Engineer: The target is a DUF427 domain-containing protein.

Target sequence: MITATFYGQVIARSGQTVYLEGNHYFPRESLVPGTLENSWVRTLCFWKGVARYHHVRAGDHRAPNAAWSYPRPTPLARMIKGHVAFAPGGGVIVSGARP

Starting binder sequence: SEAERAARRLDEAFEDAMEILDQAADKLDRGEGLSRSDVAEGARRLGAMAEAAQRFYVAVRRSGGPKAHILRDLARNVRIFSQMMLAAFIRNYQ

Co-folded model of the target and the binder:
Amino acid sequence: MITATFYGQVIARSGQTVYLEGNHYFPRESLVPGTLENSWVRTLCFWKGVARYHHVRAGDHRAPNAAWSYPRPTPLARMIKGHVAFAPGGGVIVSGARP
Amino acid sequence: SEAERAARRLDEAFEDAMEILDQAADKLDRGEGLSRSDVAEGARRLGAMAEAAQRFYVAVRRSGGPKAHILRDLARNVRIFSQMMLAAFIRNYQ
């Protein structure tokens, strides 16, 4: 069971995260509704595809661009489609046992 | 805004390009080669994706948006990725 917290609030919890390159990718449905705000920031990973960034919110707290997803990953990264990862050092703390 | 429209166009072009990459990967997994039509469509969609990334960078730069250099890097990397994928299509053409 992997848990993401932001300023003491659980924003995601799942036993079905995908662990990839040191990040837990949470199923989108495991996030607390309203946690993600759209961002215009995009980056490219040559084997995962184009990352779409999100701002993270909980209560009165907001961390800009602290989450990303790959809504249309390349064939090599199909396993993270529909999943969200949180940036280390962006205020979101991810804890729990690694798979 | 211009930046928002450009972002939507990039997302659409990227989706289109990934669809043709998925189709190509599936054919190769079945032991098939790529047709001339596959290569032509790949070139068109990969090129459109690279162009859309460049337009997005320009739109954000024009609007004075912060972190425009991130999108300059994106546009450069998308162009390289497009070139690499097109070369792969050509290598697998029957």

Analyst: None of these binders has been made or tested; all structures and binding effects are predictions.

Engineer: In the binder's first helix, Ala3 has no steady contact with the target. Does binding rise with Ala3 to Lys?

Analyst: Yes, predicted binding rises. Lys3 rests against the target's Trp40, probably because its long side chain reaches a ring that alanine cannot. Binder Ala7 also meets Trp40, and binder Phe56 meets target Arg42, although binder Glu15 loses its salt bridge to target Arg72 and binder Asn77 leaves target Leu44. This variant becomes the working design.

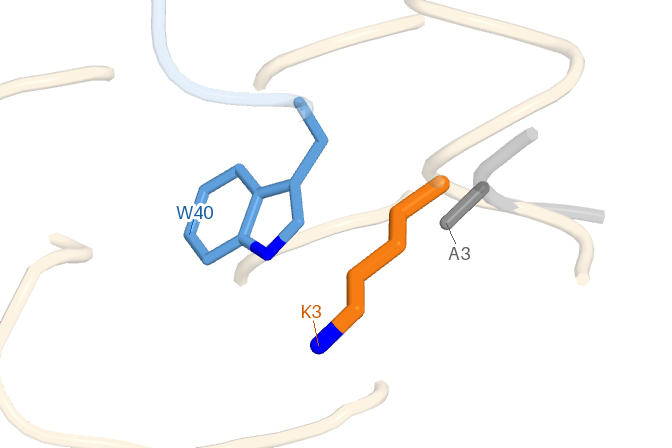
Ala3 to Lys beside target Trp40, with the old side chain gray, the new one orange and the target blue. Each close-up shows one of several predicted models, with close polar atoms joined by dashes; a bond that most other predictions lack is treated as absent in the text.

Engineer: Further along that helix, Phe14 lies against the target's Gly49 and Val50. Is binding worse or better with Phe14 to Asp?

Analyst: Worse, by prediction. Asp14 keeps only the Val50 contact. Binder Asn77 regains target Leu44, but binder Asp22 loses its salt bridge to target Arg72, and binder Val60 leaves target Trp40. A carboxylate is costly to strip of water and likely suits this nonpolar patch poorly. Phe14 stays.

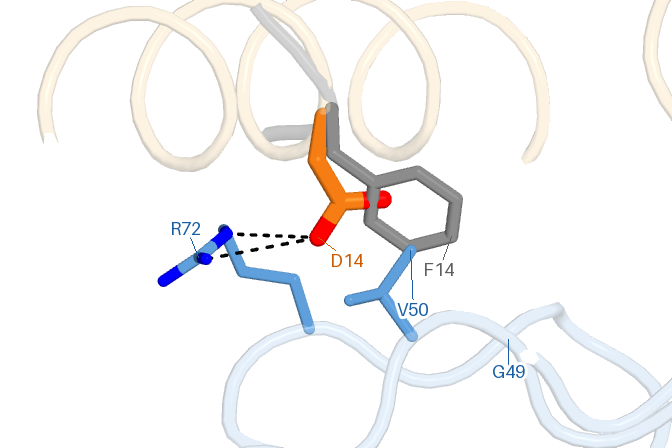
Phe14 to Asp, with target Gly49, Val50 and Arg72.

Engineer: Ala48, in the binder's second helix, makes no lasting target contact. Does Ala48 to Ser undermine what the working design does well?

Analyst: No, it is predicted to keep pace. Serine makes no lasting contact either, so the added hydroxyl seems to have nothing on the target to engage. The mutation is not kept.

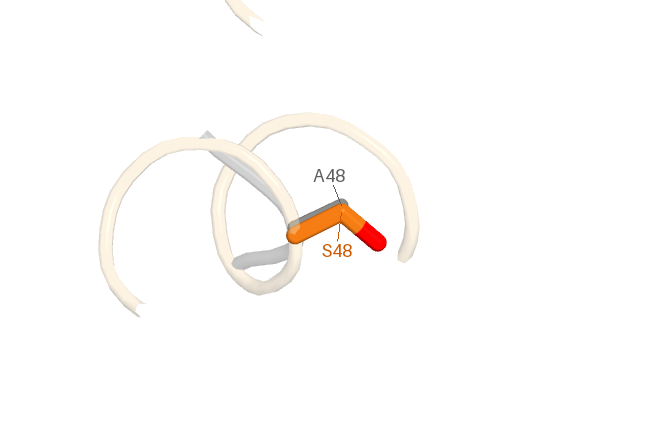
Ala48 to Ser, with no target residue near enough to draw.

Engineer: Met18, in the binder's first helix, sits against target Arg72 and Thr74. If the Met18 to Glu variant were built, would it beat the working design?

Analyst: Probably not; it is expected to fall far short. No reliable bound arrangement emerges, so its contacts are unknown. Glutamate might look like a partner for arginine, but methionine plausibly supplies a flexible, nonpolar surface against the carbon-rich parts of Arg72 and Thr74 that a charged group cannot replace. Met18 stays.

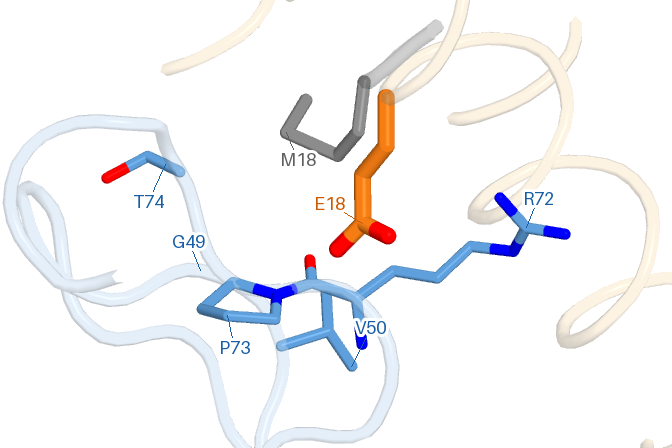
Met18 to Glu, with target residues including Arg72, Pro73 and Thr74.

Engineer: Val60, in the binder's second helix, touches target Trp40. Gain, loss or no change from Val60 to Ser?

Analyst: No change in predicted binding. Ser60 only grazes Trp40, and binder Ala7 loses that ring. Meanwhile binder Phe14 picks up target Arg72, and binder Asn77 and Phe81 pick up target Leu44. These shifts may offset one another, or Val60 may simply contribute little. The working design keeps valine.

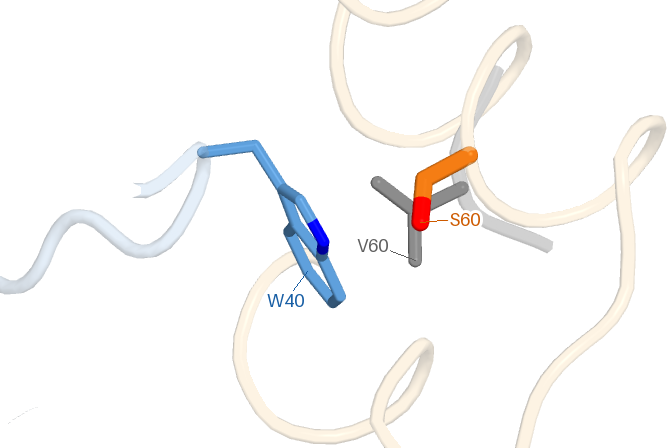
Val60 to Ser, beside target Trp40.

Engineer: In the binder's third helix, Asn77 lies against target Phe46. How does Asn77 to Met alter the way the binder recognises the target?

Analyst: Modelled recognition worsens sharply, and the binder can no longer be placed on the target with confidence. Although a nonpolar side chain might seem a natural neighbour for phenylalanine, this spot may need asparagine's compact shape or polar end. Asn77 is retained.

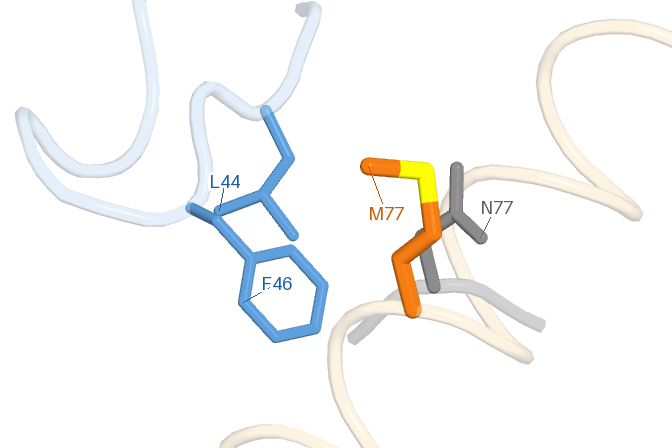
Asn77 to Met, with target Leu44 and Phe46.

Engineer: Ser37, in the binder's second helix, has no regular partner on the target. Does binding rise after Ser37 to Glu?

Analyst: No, it stays flat in the prediction. Glu37 finds no partner either. The target site has several arginines, but an extra negative charge presumably needs to be near them to help. Ser37 stays.

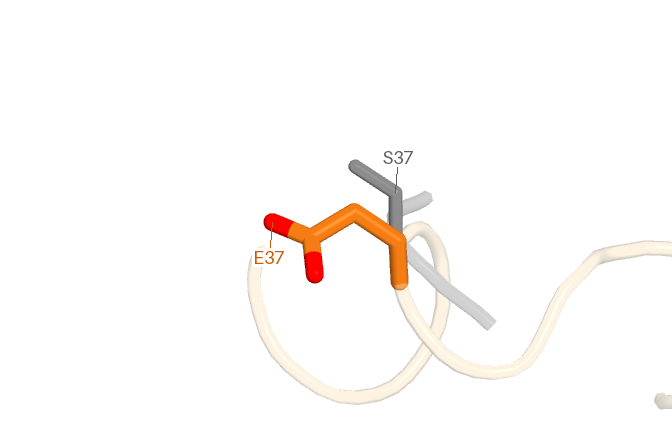
Ser37 to Glu, with no target residue within drawing range.

Engineer: Ala7, in the binder's first helix, touches target Trp40. Is binding worse or better with Ala7 to Leu?

Analyst: Much better, as computed. Leu7 contacts both Trp40 and Arg42 of the target, and the larger nonpolar side chain likely fills space between the ring and the arginine's carbon stem. Binder Phe14 gains contact with target Arg72, binder Glu15 recovers its salt bridge to that arginine, and binder Asn77 returns to target Leu44. Binder Lys3, Leu21 and Phe56 lose their contacts with target Trp40, Pro75 and Arg42, respectively. Leu7 joins Lys3 in the working design.

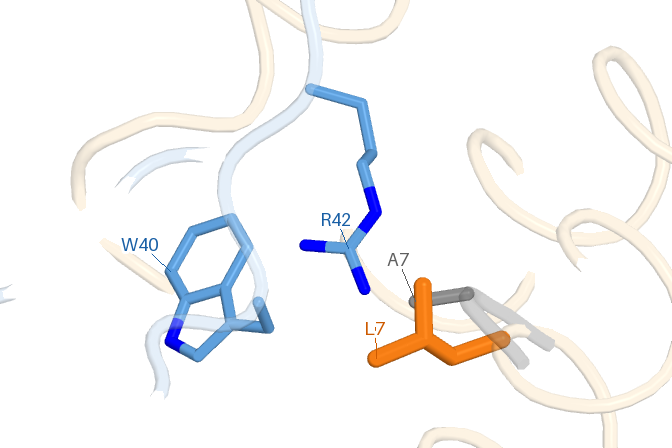
Ala7 to Leu, with target Trp40 and Arg42.

Engineer: Binder Asn77 now touches both Leu44 and Phe46 of the target. Does Asn77 to Thr undermine the working design?

Analyst: Yes, predicted binding suffers badly. Thr77 still touches both residues, and the only contact lost is between binder Val78 and target Leu44, which hardly explains so large a drop. Threonine branches close to the backbone and may sit awkwardly in this helix. Taken with the methionine result, this suggests that shape matters here and polarity alone is not enough. Asn77 stays.

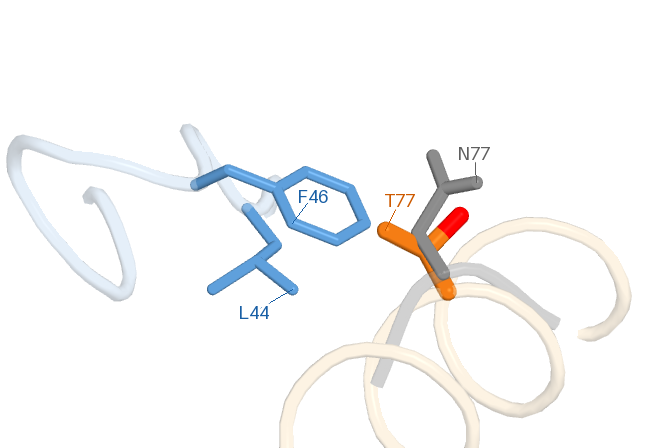
Asn77 to Thr, with target Leu44 and Phe46.

Engineer: Ser35 sits in a binder loop, without steady target contact. Would a Ser35 to Thr variant, if built, outdo the working design?

Analyst: Probably not; they are expected to be even. Thr35 also stays off the target, which may be why this mild swap passes unnoticed. The salt bridge from binder Glu15 to target Arg72 disappears without evident cost. The mutation is not carried forward.

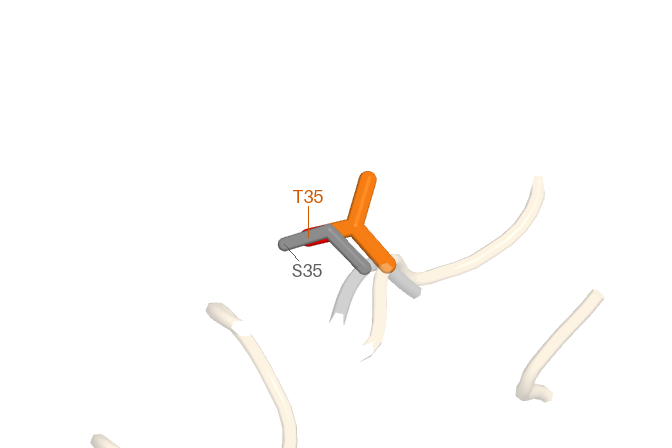
Ser35 to Thr, with no target residue close enough to show.

Engineer: Binder Leu7 rests against target Trp40 and Arg42. Gain, loss or no change from Leu7 to Lys?

Analyst: A large predicted loss, with no trustworthy model of the complex. Lysine has length, but it lacks leucine's branched nonpolar tip and would bring a positive charge near Arg42. Leucine's advantage over alanine therefore seems to come from nonpolar bulk in particular. Leu7 stays.

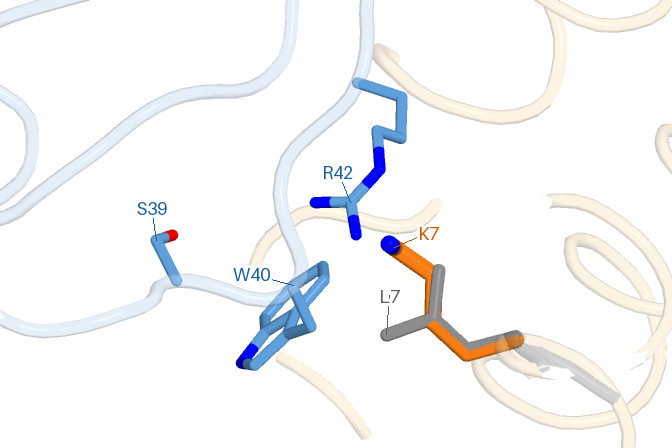
Leu7 to Lys, laid onto the earlier design's pose, with target Ser39, Trp40 and Arg42.

Engineer: Leu21, in the binder's first helix, only brushes target Pro75. How does Leu21 to Pro alter recognition?

Analyst: Recognition is predicted to worsen greatly. Pro21 does settle against Pro75, but binder Glu15 loses its salt bridge to target Arg72, and binder Val78 leaves target Leu44. Proline cannot donate a backbone hydrogen bond, so it probably distorts a helix that carries much of the interface, outweighing any local contact. Leu21 is retained.

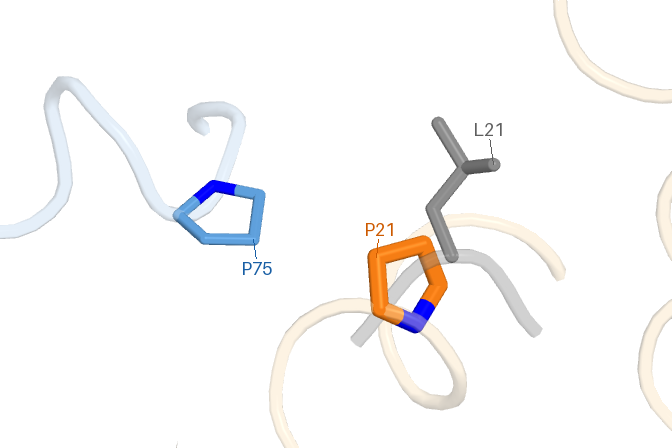
Leu21 to Pro, beside target Pro75.

Engineer: Binder Phe14 currently touches target Gly49, Val50 and Arg72. Does binding rise after Phe14 to Val?

Analyst: Yes, computed binding rises. Val14 touches only Val50, but further along the helix binder Leu21 closes onto target Pro75, and binder Asp22 gains a backbone hydrogen bond with target Arg78. A smaller side chain may let the helix seat better. Aspartate is also small yet fares worse than phenylalanine, so staying nonpolar appears to matter too. Val14 enters the working design.

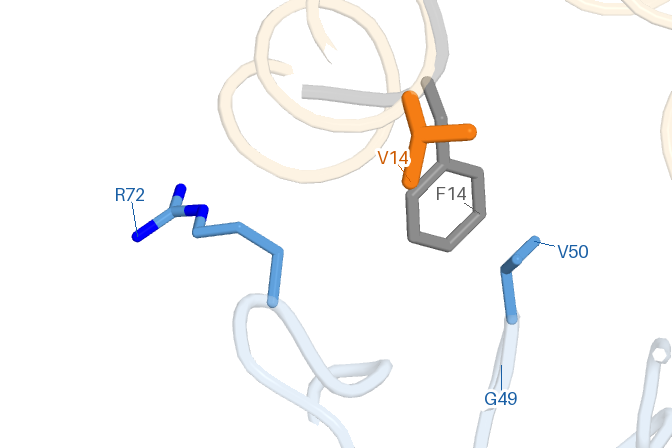
Phe14 to Val, with target Gly49, Val50 and Arg72.

Engineer: Leu10, also in the binder's first helix, makes only glancing contact with target Arg42. Is binding worse or better with Leu10 to Pro?

Analyst: Far worse in the prediction, and no dependable binding position emerges. Losing so light a contact is unlikely to be the cause. As at position 21, proline probably disrupts the helix, here between the binder's Leu7 and Asp11, both of which engage Arg42. Leu10 stays.

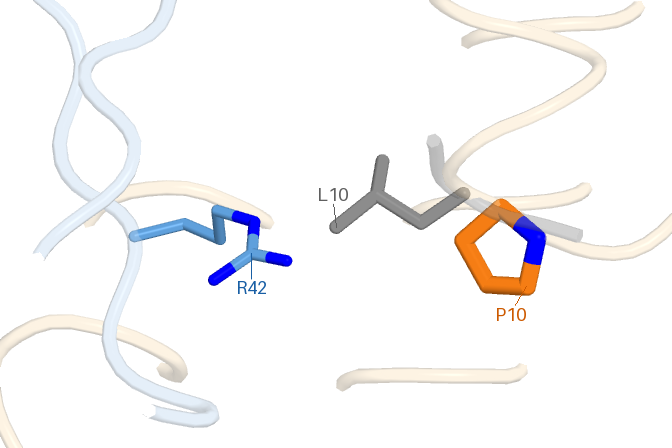
Leu10 to Pro, overlaid on the earlier design's pose, with target Arg42.

Engineer: Binder Asn77 still lies against target Leu44 and Phe46. Does Asn77 to Asp undermine what the working design does well?

Analyst: No, modelled binding keeps pace. Asp77 holds both contacts. Aspartate closely matches asparagine in size and shape, unlike methionine or threonine, which supports the idea that geometry counts for more here than being uncharged. The working design keeps Asn77.

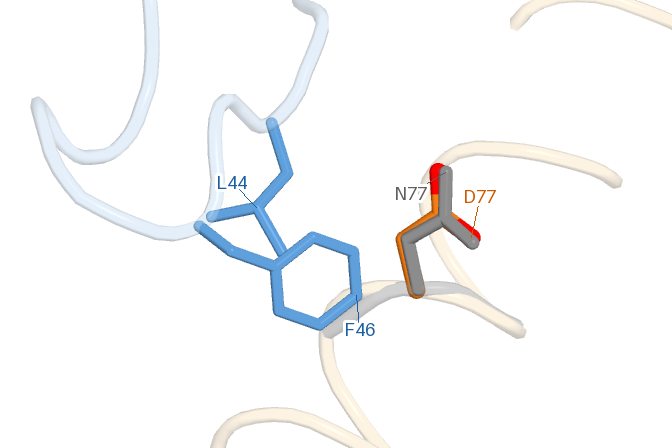
Asn77 to Asp, with target Leu44 and Phe46.

Engineer: Met84, in the binder's third helix, reaches target Phe46. Assuming the Met84 to Ile variant were built, would it beat the working design?

Analyst: Probably not; the prediction has them level. The shorter Ile84 has no steady target contact, so that touch on Phe46 seems dispensable, perhaps because the binder's Ile80 and Phe81 also cover the ring. Met84 stays.

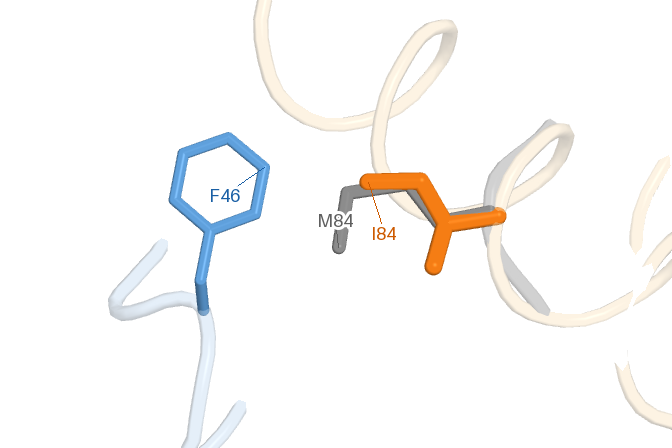
Met84 to Ile, beside target Phe46.

Engineer: Glu15, in the binder's first helix, lies along target Arg72 and forms a salt bridge with it. Gain, loss or no change from Glu15 to Lys?

Analyst: A heavy loss is predicted, and the bound structure is too uncertain to read contacts from. Other variants lose this salt bridge without harm, so the likelier cause is the reversed charge, which would repel Arg72. Glu15 is retained.

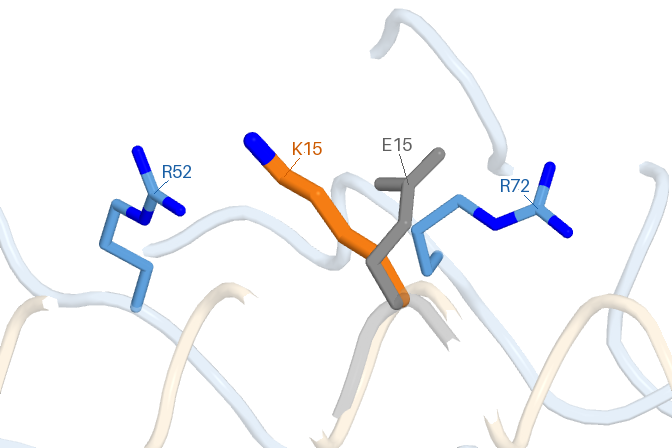
Glu15 to Lys, placed on the earlier design's pose, with target Arg52 and Arg72.

Engineer: Leu71, in the binder's third helix, leans on target Trp40. How does Leu71 to Met alter recognition?

Analyst: Predicted recognition is unchanged. Met71 keeps Trp40 and also reaches the target's Val41 and Arg42, but the wider reach apparently adds little. Leu71 stays.

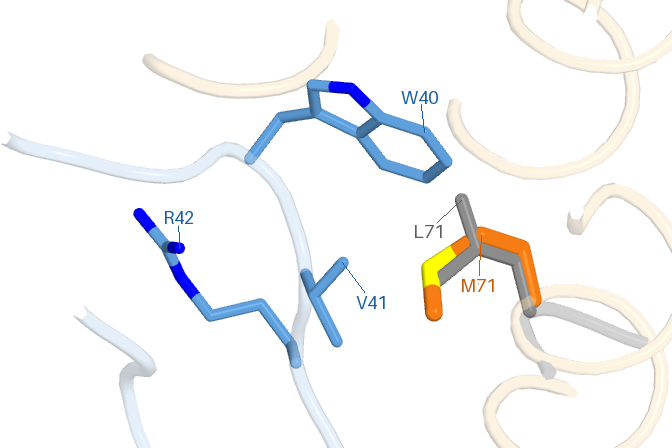
Leu71 to Met, with target Trp40, Val41 and Arg42.

Engineer: Does binding rise after binder Leu71 to Gly, which removes that side chain from beside target Trp40?

Analyst: No, it is computed to stay flat. Gly71 makes no steady contact, and binder Leu74 leaves target Leu44, while binder Ile70 picks up target Trp40 and Val41. The neighbour may compensate, and with methionine also neutral, position 71 looks permissive. The mutation is not kept.

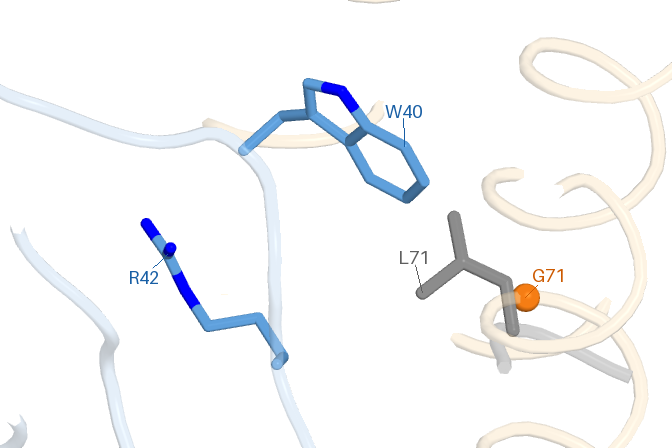
Leu71 to Gly, with target Trp40 and Arg42.

Engineer: Which design ranks highest overall?

Analyst: The one combining Ala3 to Lys, Ala7 to Leu and Phe14 to Val. It is predicted to bind far better than the start, with a confidently modelled interface.

Final binder sequence: SEKERALRRLDEAVEDAMEILDQAADKLDRGEGLSRSDVAEGARRLGAMAEAAQRFYVAVRRSGGPKAHILRDLARNVRIFSQMMLAAFIRNYQ

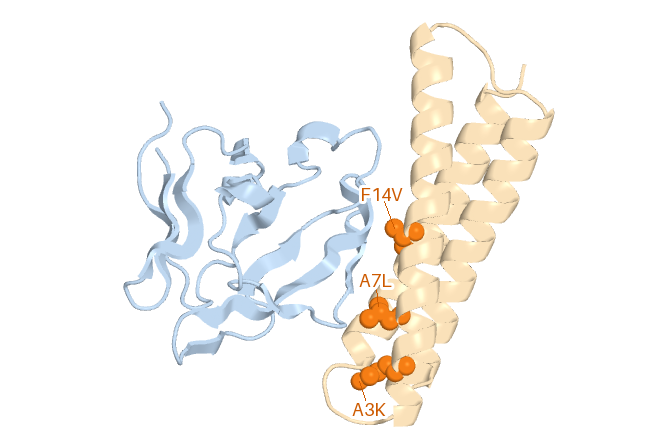
The whole final complex, with the target pale blue, the binder pale orange and side chains that differ from the start as orange spheres.

Engineer: What does this target want from a binder?

Analyst: The predictions favor a first helix that combines nonpolar packing with acidic partners for the target's arginines. They prefer leucine at binder position 7 against target Trp40 and Arg42, a small nonpolar valine at 14 against target Val50, and methionine over glutamate at 18 against target Arg72 and Thr74. Binder Asp11 pairs with target Arg42 and Arg52, while binder Glu15, Asp22 and Asp26 share target Arg72 and Arg78, though of these acids only Glu15 is probed by a mutation. Binder Lys3 helps when introduced, but its contact fades once Leu7 is present, so its remaining value is uncertain.

In the third helix, binder Leu74, Asn77, Val78, Ile80 and Phe81 together cover target Leu44 and Phe46, with position 77 favoring the compact shape of asparagine or aspartate. Binder positions 60, 71 and 84 tolerate the substitutions tried, as do 35, 37 and 48 away from the interface. The predictions argue against positive charge at 7 or 15, negative charge at 14 or 18, methionine or threonine at 77, and proline within the first helix.